# Side-chain chemistry of a minibinder for a sodium:proton antiporter

How can a small helical protein cover a greasy surface while accommodating the polar groups scattered across it? This site on a Pasteurellaceae sodium:proton antiporter combines largely hydrophobic helices with strands that offer polar side chains and backbone groups. The binder meets it with two helices in 68 residues.

Target sequence, possibly one domain of the protein: MLIKKISAALQLVVQFFWLMVKSGFATLFLIIKLQLKRKQSLRDRYVSFEIPNSSETGLAVLGCLISLTPGTTLLNIDTIRRKMLLHILDSDQTDEVIQEIRQKFIPHIVILFGNT

Starting binder: SPEFEAFDQLFQDAIDELEKDKDEVVSLLKKSGGSKSLTSFIEFALNVKLFQLKFFKKIYKILWKINN

In silico complex, binder last:
Amino acid sequence: MLIKKISAALQLVVQFFWLMVKSGFATLFLIIKLQLKRKQSLRDRYVSFEIPNSSETGLAVLGCLISLTPGTTLLNIDTIRRKMLLHILDSDQTDEVIQEIRQKFIPHIVILFGNT
Amino acid sequence: SPEFEAFDQLFQDAIDELEKDKDEVVSLLKKSGGSKSLTSFIEFALNVKLFQLKFFKKIYKILWKINN
């Protein structure tokens, strides 16, 4: 349905702009925290999840959104095993990152780039 | 100092990972026959993030020298 696709495209555009803004501020905030030594350690974490039903174009867009997410980088897209591997710099943020991907990114990617 | 070295390495690791991610994402778009406009926008967005990381790494080094 055309209305669903327009809504999904608008949501992804909003997420792109929001993530670009958030990325700059989150990095600055992390530097301030580390400079003040209030956080005793920064523990990173590697997380994998299953690739959504999407064309390769959609997976690339999802990968970009994930890498724009503050403190998160997409390490690998394994289309054969159908897994994505993420590196999260602050493991305290893991649940928030995964929730954002599953709730804000993947549904719109499936609508716009879903196969069949 | 070991503290500075750890954080400098964290920034460098993030930069290296994002460069690899950019190459993988761009390669996937080209392989799939994706729009050149979309590919250029995605590459631009990831390059902006790379610049932010490199810039903040430099800022952290400067602040560490001042406070050390």

All structures and binding effects here are predicted by a model, and none was measured experimentally. Each mutant is made from the best design so far and compared with it. Substitutions are always in the binder and carry forward only where stated.

## Mutant 1

Q: What does p.Phe7Asp, early in the first helix, do?

A: Predicted affinity stays about level. Aspartate keeps the ring's contact with target Leu34 and adds a hydrogen bond to the target's Leu42 backbone. Binder Ile42 loses contact with target Phe16, so gain and loss may cancel.

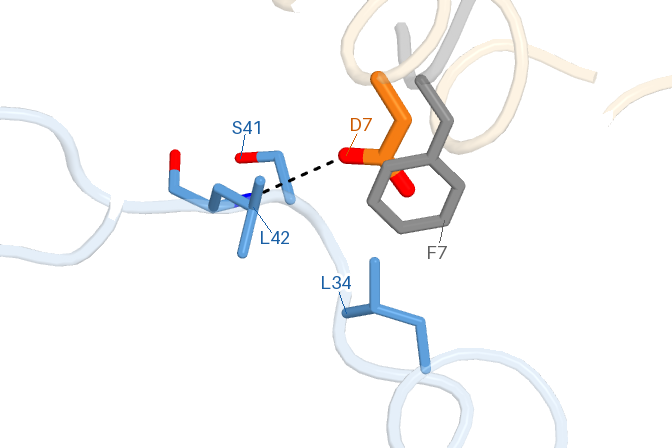
Close-up of p.Phe7Asp, with the old side chain gray, the new one orange, and target Leu34, Ser41 and Leu42 blue. The close-ups each come from a single predicted structure, whose polar contacts are dashed; the text follows the consensus of the predictions, so the two can differ.

## Mutant 2

Q: How does p.Phe11Arg + p.Ile42Met, one substitution per helix, fare?

A: The modelled interaction gets weaker. Phe11 originally lies against target Thr27 and Ile31, and Ile42 against target Phe16 and Cys64. Arginine's charge may suit this greasy surface poorly, but the mutant cannot be placed reliably, so its contacts are unknown.

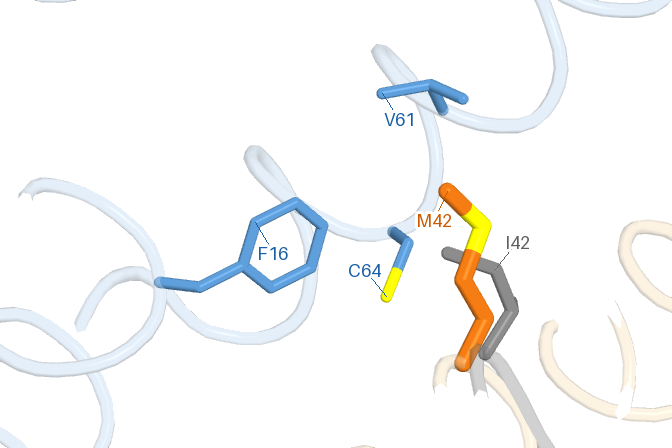
The p.Ile42Met site with target Phe16, Val61 and Cys64.

## Mutant 3

Q: What follows from shrinking a residue in each helix with p.Ala14Gly + p.Phe56Leu?

A: Little changes in predicted affinity. Glycine gives up a marginal contact with target Leu89. Leucine loses target Gly24 but still reaches Thr27, Leu28 and Ile31, suggesting that the ring is dispensable.

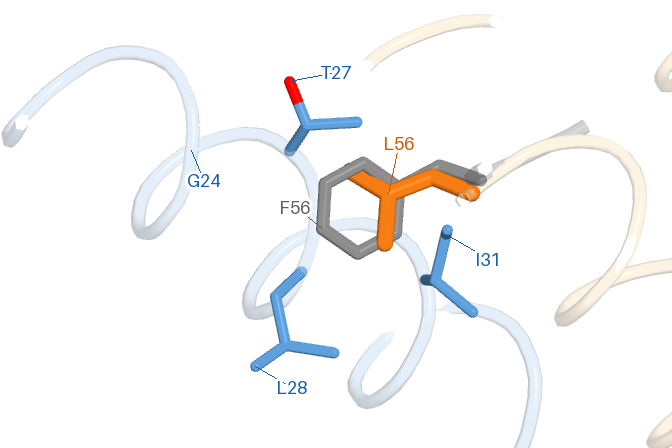
The p.Phe56Leu site with target Gly24, Thr27, Leu28 and Ile31.

## Mutant 4

Q: What is the effect of p.Glu24Gln + p.Leu38Phe?

A: The modelled interaction is about as strong as before. Gln24 keeps glutamate's hydrogen bond to the target's Ile77 backbone and trades contact with Asn76 for a bond to the Leu75 backbone. In the second helix, Phe38 meets target Val61 as leucine does, and binder Leu63 gains contact with target Gln35.

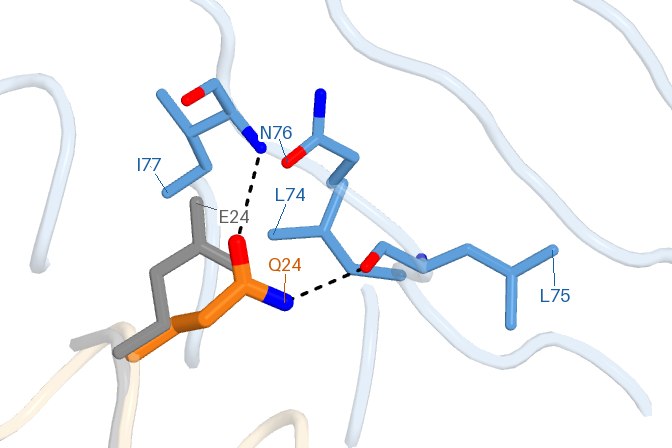
Target Leu74, Leu75, Asn76 and Ile77 around p.Glu24Gln.

## Mutant 5

Q: What happens when both helices receive a β-branched residue through p.Phe7Ile + p.Leu46Ile?

A: Predicted affinity holds roughly steady. Position 7 still touches target Leu34 and position 46 target Cys64, so both spots appear to accept another hydrophobic shape.

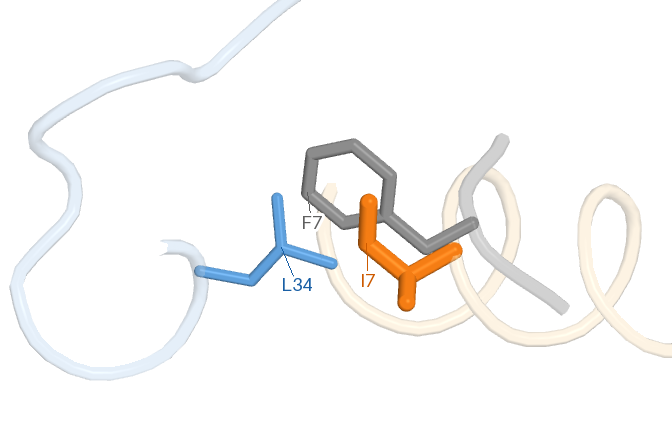
The p.Phe7Ile site with target Leu34.

## Mutant 6

Q: How does p.Phe41Ile, in the second helix, compare?

A: Modelled strength is essentially unchanged. Isoleucine takes over the contact with target Phe16, which apparently needs no aromatic partner. Binder Ile42 loses that same neighbour, while binder Tyr60 reaches target Gln35.

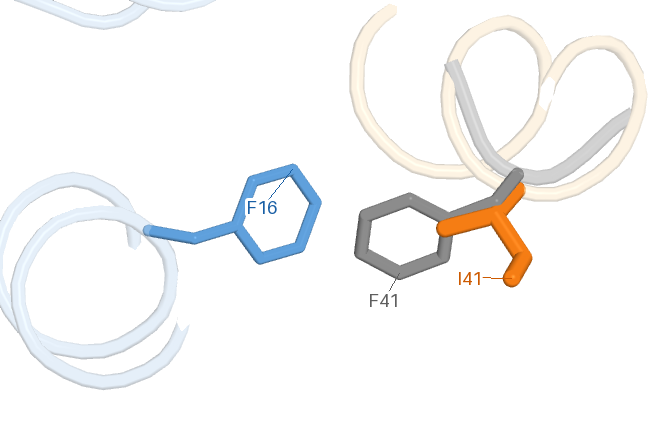
Target Phe16 beside p.Phe41Ile.

## Mutant 7

Q: What does p.Trp64Tyr do near the binder's C terminus?

A: It leaves predicted affinity much the same. Tryptophan only grazes target Gln35 and tyrosine finds no lasting partner, consistent with a peripheral position. Elsewhere, binder Val25 loses contact with target Gly63.

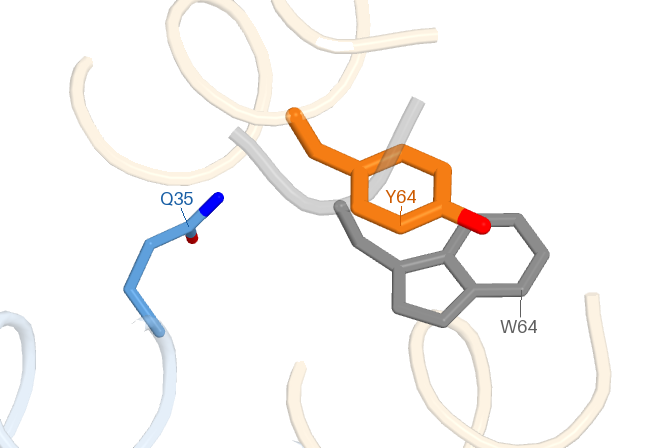
The p.Trp64Tyr site with target Gln35.

## Mutant 8

Q: What comes of reversing a charge with p.Glu24Arg?

A: No clear shift appears in predicted affinity. Arginine stays against target Asn76, and the backbone hydrogen bond moves from target Ile77 to Leu75. The sign of the charge seems unimportant beside this strand.

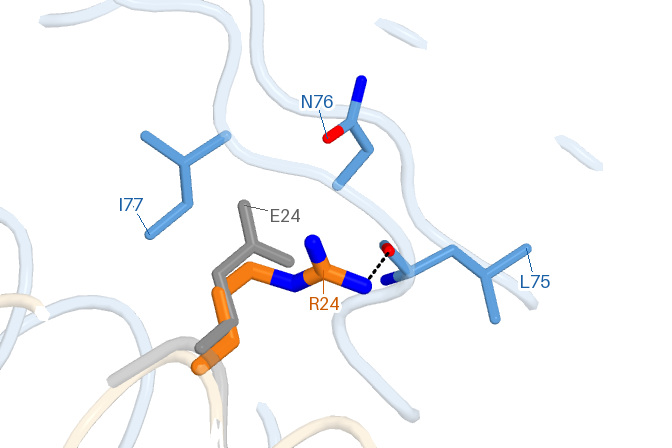
Target Leu75, Asn76 and Ile77 around p.Glu24Arg.

## Mutant 9

Q: How does p.Ala14Met + p.Glu24Ile, both in the first helix, fare?

A: Predicted affinity rises, making this the best design so far. Met14 rests against target Leu89, which alanine scarcely reaches. Ile24 exchanges glutamate's contacts with target Asn76 and Ile77 for nonpolar contact with Leu75. Binder Glu17 gains a hydrogen bond to target Thr73, and binder Asp21 one to the target's Leu74 backbone. Better hydrophobic coverage may be responsible, though neither substitution is tested alone.

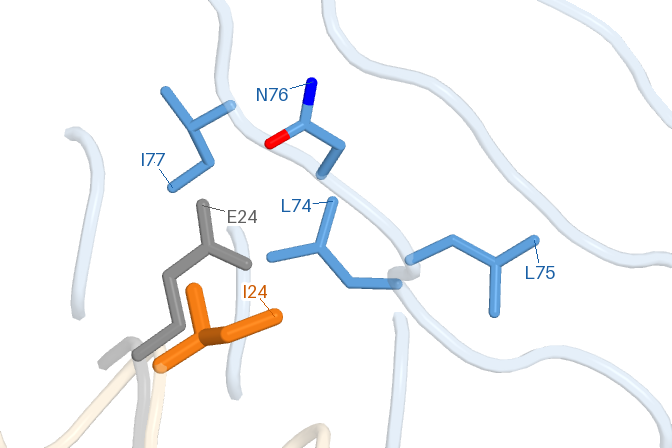
The p.Glu24Ile site with target Leu74, Leu75, Asn76 and Ile77.

## Mutant 10

Q: What happens when p.Phe56Gly removes a side chain from the second helix?

A: The modelled interaction gets much stronger, and the substitution is kept. The ring lies across target Thr27, Leu28 and Ile31, whereas glycine merely brushes Thr27 and Ile31. Binder Gln52 now nestles against target Ser23 and Gly24, and binder Ile24 reaches target Ile77, although binder Phe11 loses target Ile31. Removing bulk may let the helices settle closer, which the leucine in mutant 3 may be too large to allow.

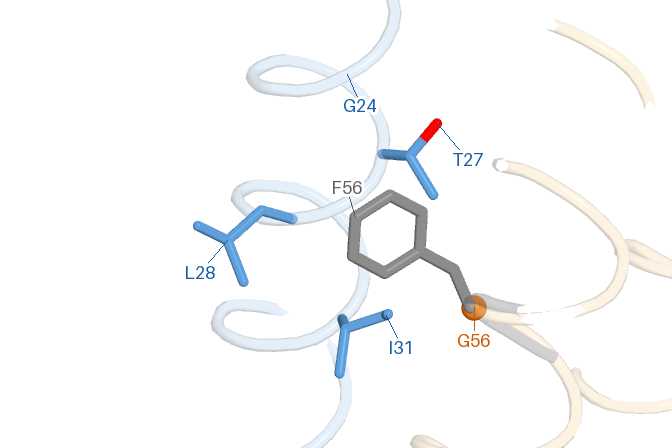
Target Gly24, Thr27, Leu28 and Ile31 around p.Phe56Gly.

## Mutant 11

Q: What happens when p.Phe11Thr shortens a side chain in the first helix?

A: Predicted affinity falls sharply. Phe11 by now covers target Leu30 and Leu34, while threonine makes no persistent contact. Binder Glu17 also fits less closely against target Thr73. A small polar residue probably cannot fill the space beside these leucines.

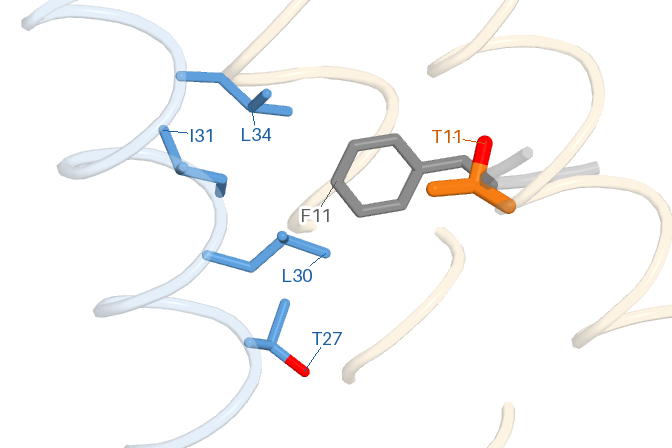
The p.Phe11Thr site with target Thr27, Leu30, Ile31 and Leu34.

## Mutant 12

Q: What is the effect of p.Asp21Ala in the first helix?

A: The modelled interaction gets stronger, so Ala21 carries forward. Alanine stays against target Leu74 but gives up hydrogen bonds to that residue's backbone and to target Ser67. Those bonds may not repay the cost of stripping water from a carboxylate.

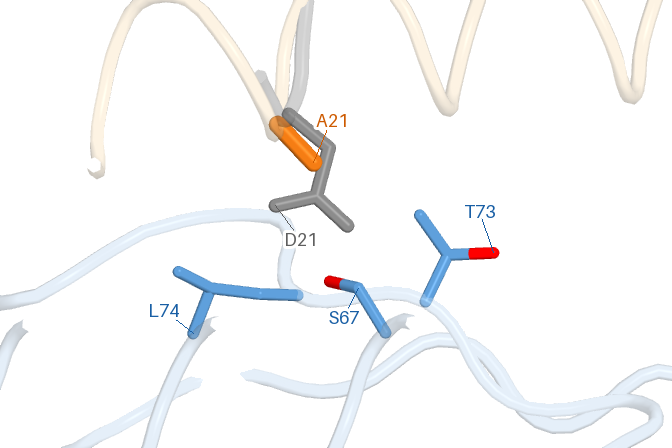
Target Ser67, Thr73 and Leu74 around p.Asp21Ala.

## Mutant 13

Q: How does p.Leu63Phe, late in the second helix, compare?

A: Predicted affinity hardly moves. The ring makes less contact with target Gln35 than leucine does, and binder Asn67 loses its hydrogen bond to that glutamine. Binder Phe11 gains contact with target Thr27, perhaps compensating.

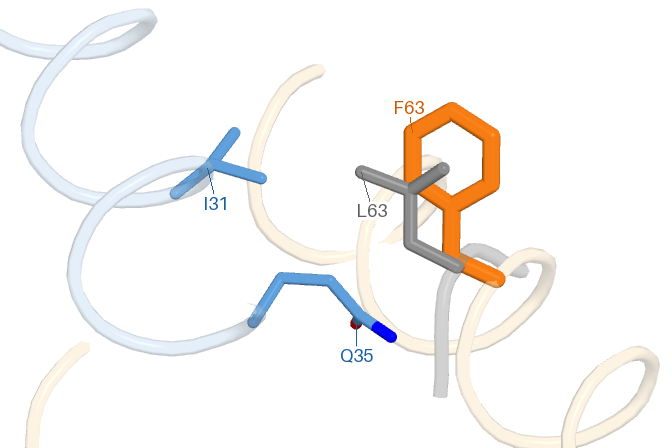
The p.Leu63Phe site with target Ile31 and Gln35.

## Mutant 14

Q: What does p.Phe11Lys + p.Met14Ala do on neighbouring helical turns?

A: The modelled interaction weakens. Both original residues touch target Leu30, and methionine also reaches target Leu89. Lysine only skims Leu30, and alanine has no stable partner. Lost hydrophobic coverage is a likely cause, though each substitution's share is unknown.

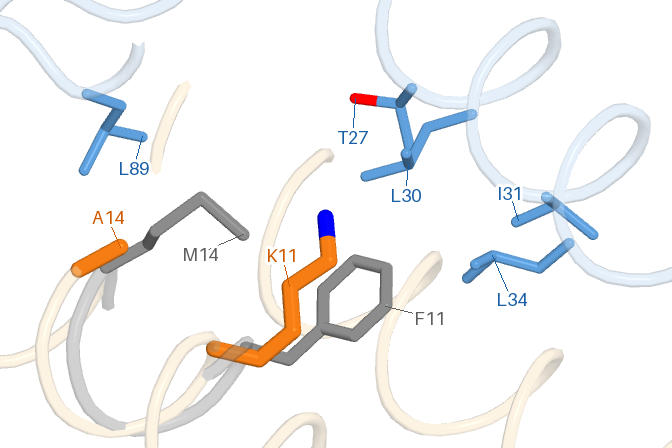
Target Thr27, Leu30, Ile31, Leu34 and Leu89 around p.Phe11Lys + p.Met14Ala.

## Mutant 15

Q: What follows from removing a hydroxyl with p.Ser32Ala?

A: Predicted affinity remains similar. At the end of the first helix, alanine keeps contact with target Glu56 but loses serine's hydrogen bond to target Thr57, suggesting that this bond contributes little overall.

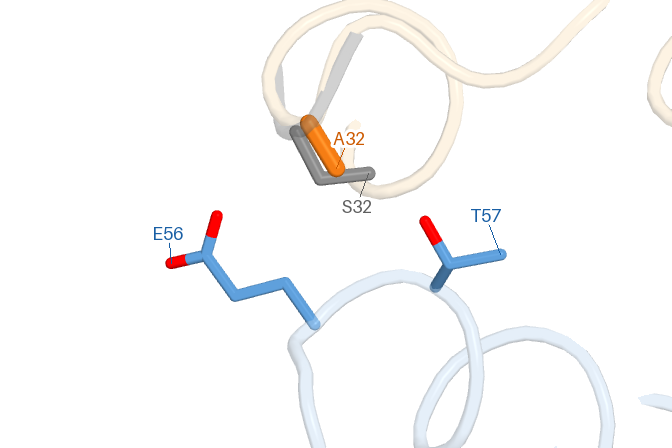
The p.Ser32Ala site with target Glu56 and Thr57.

## Mutant 16

Q: How does p.Phe7Asp + p.Gly34Ala, in the first helix and connecting loop, fare?

A: Predicted affinity rises, and both substitutions stay. Position 7 still meets target Leu34, position 34 still just grazes target Thr57, and binder Ser32 adds close contact with that threonine. These small changes do not readily explain the gain. Asp7 alone is neutral in mutant 1, but the background differs, so Ala34 cannot take sole credit.

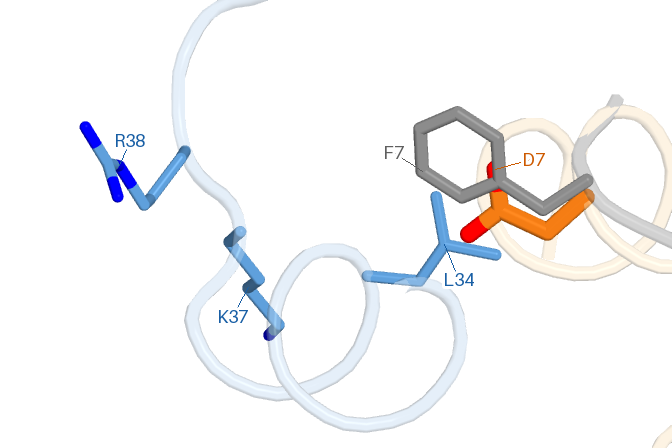
Target Leu34, Lys37 and Arg38 around p.Phe7Asp.

## Mutant 17

Q: What is the effect of p.Glu17Leu + p.Ile42Tyr?

A: The modelled interaction gets much weaker. Leu17 still touches target Thr73 and His87 but loses glutamate's hydrogen bonds to both, along with its contact with target Leu75. Tyr42 keeps target Phe16 and Cys64 and adds Val61. Binder Ile24 and Ala45 gain target Leu74 and Phe16, respectively, while binder Leu29 and Leu38 lose target Thr57 and Val61. Lost polar pairing, crowding by tyrosine or both could be responsible.

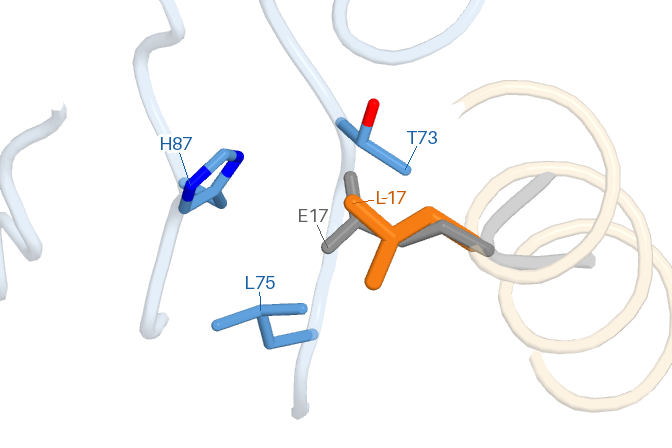
The p.Glu17Leu site with target Thr73, Leu75 and His87.

## The resulting design

Mutant 16 is the best overall, with predicted affinity far above that of the start and a confidently modelled interface. It carries p.Phe7Asp + p.Ala14Met + p.Asp21Ala + p.Glu24Ile + p.Gly34Ala + p.Phe56Gly.

Final binder: SPEFEADDQLFQDMIDELEKAKDIVVSLLKKSGASKSLTSFIEFALNVKLFQLKFGKKIYKILWKINN

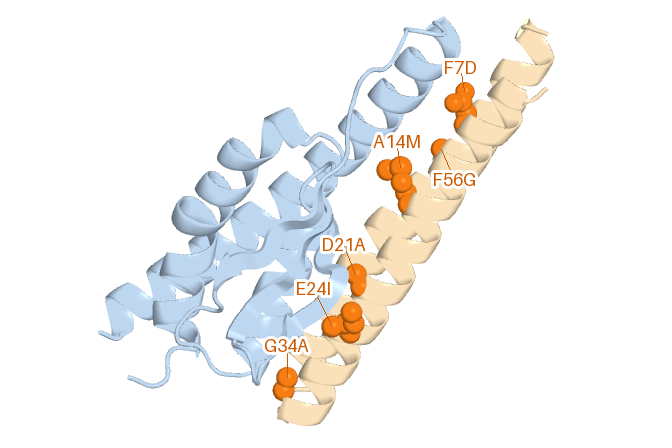
The final complex, with the target pale blue, the binder pale orange and side chains that differ from the start as orange spheres.

## What this target wants from a binder

On the binder's first helix, the predictions favor a large hydrophobic residue at position 11, against target Leu30 and Leu34. They also favor Met14 and Ile24, introduced together, near target Leu89 and Ile77, and a small nonpolar residue at 21 beside target Leu74. Binder Glu17 seems worth keeping for its hydrogen bonds to target Thr73 and His87, although it is never changed alone.

On the second helix, they favor minimal bulk at 56, with Gln52 fitting against target Ser23 and Gly24. Binder Val25, Leu28, Leu29, Ile42 and Leu46 supply further hydrophobic contact with the target's helices, while positions 7, 32, 38, 41, 46, 63 and 64 tolerate the replacements tried.

The models argue against a small polar or charged residue at 11, aspartate at 21, phenylalanine at 56, and leucine at 17 combined with tyrosine at 42. An extra hydrogen bond or a larger side chain does not by itself raise predicted affinity at this site.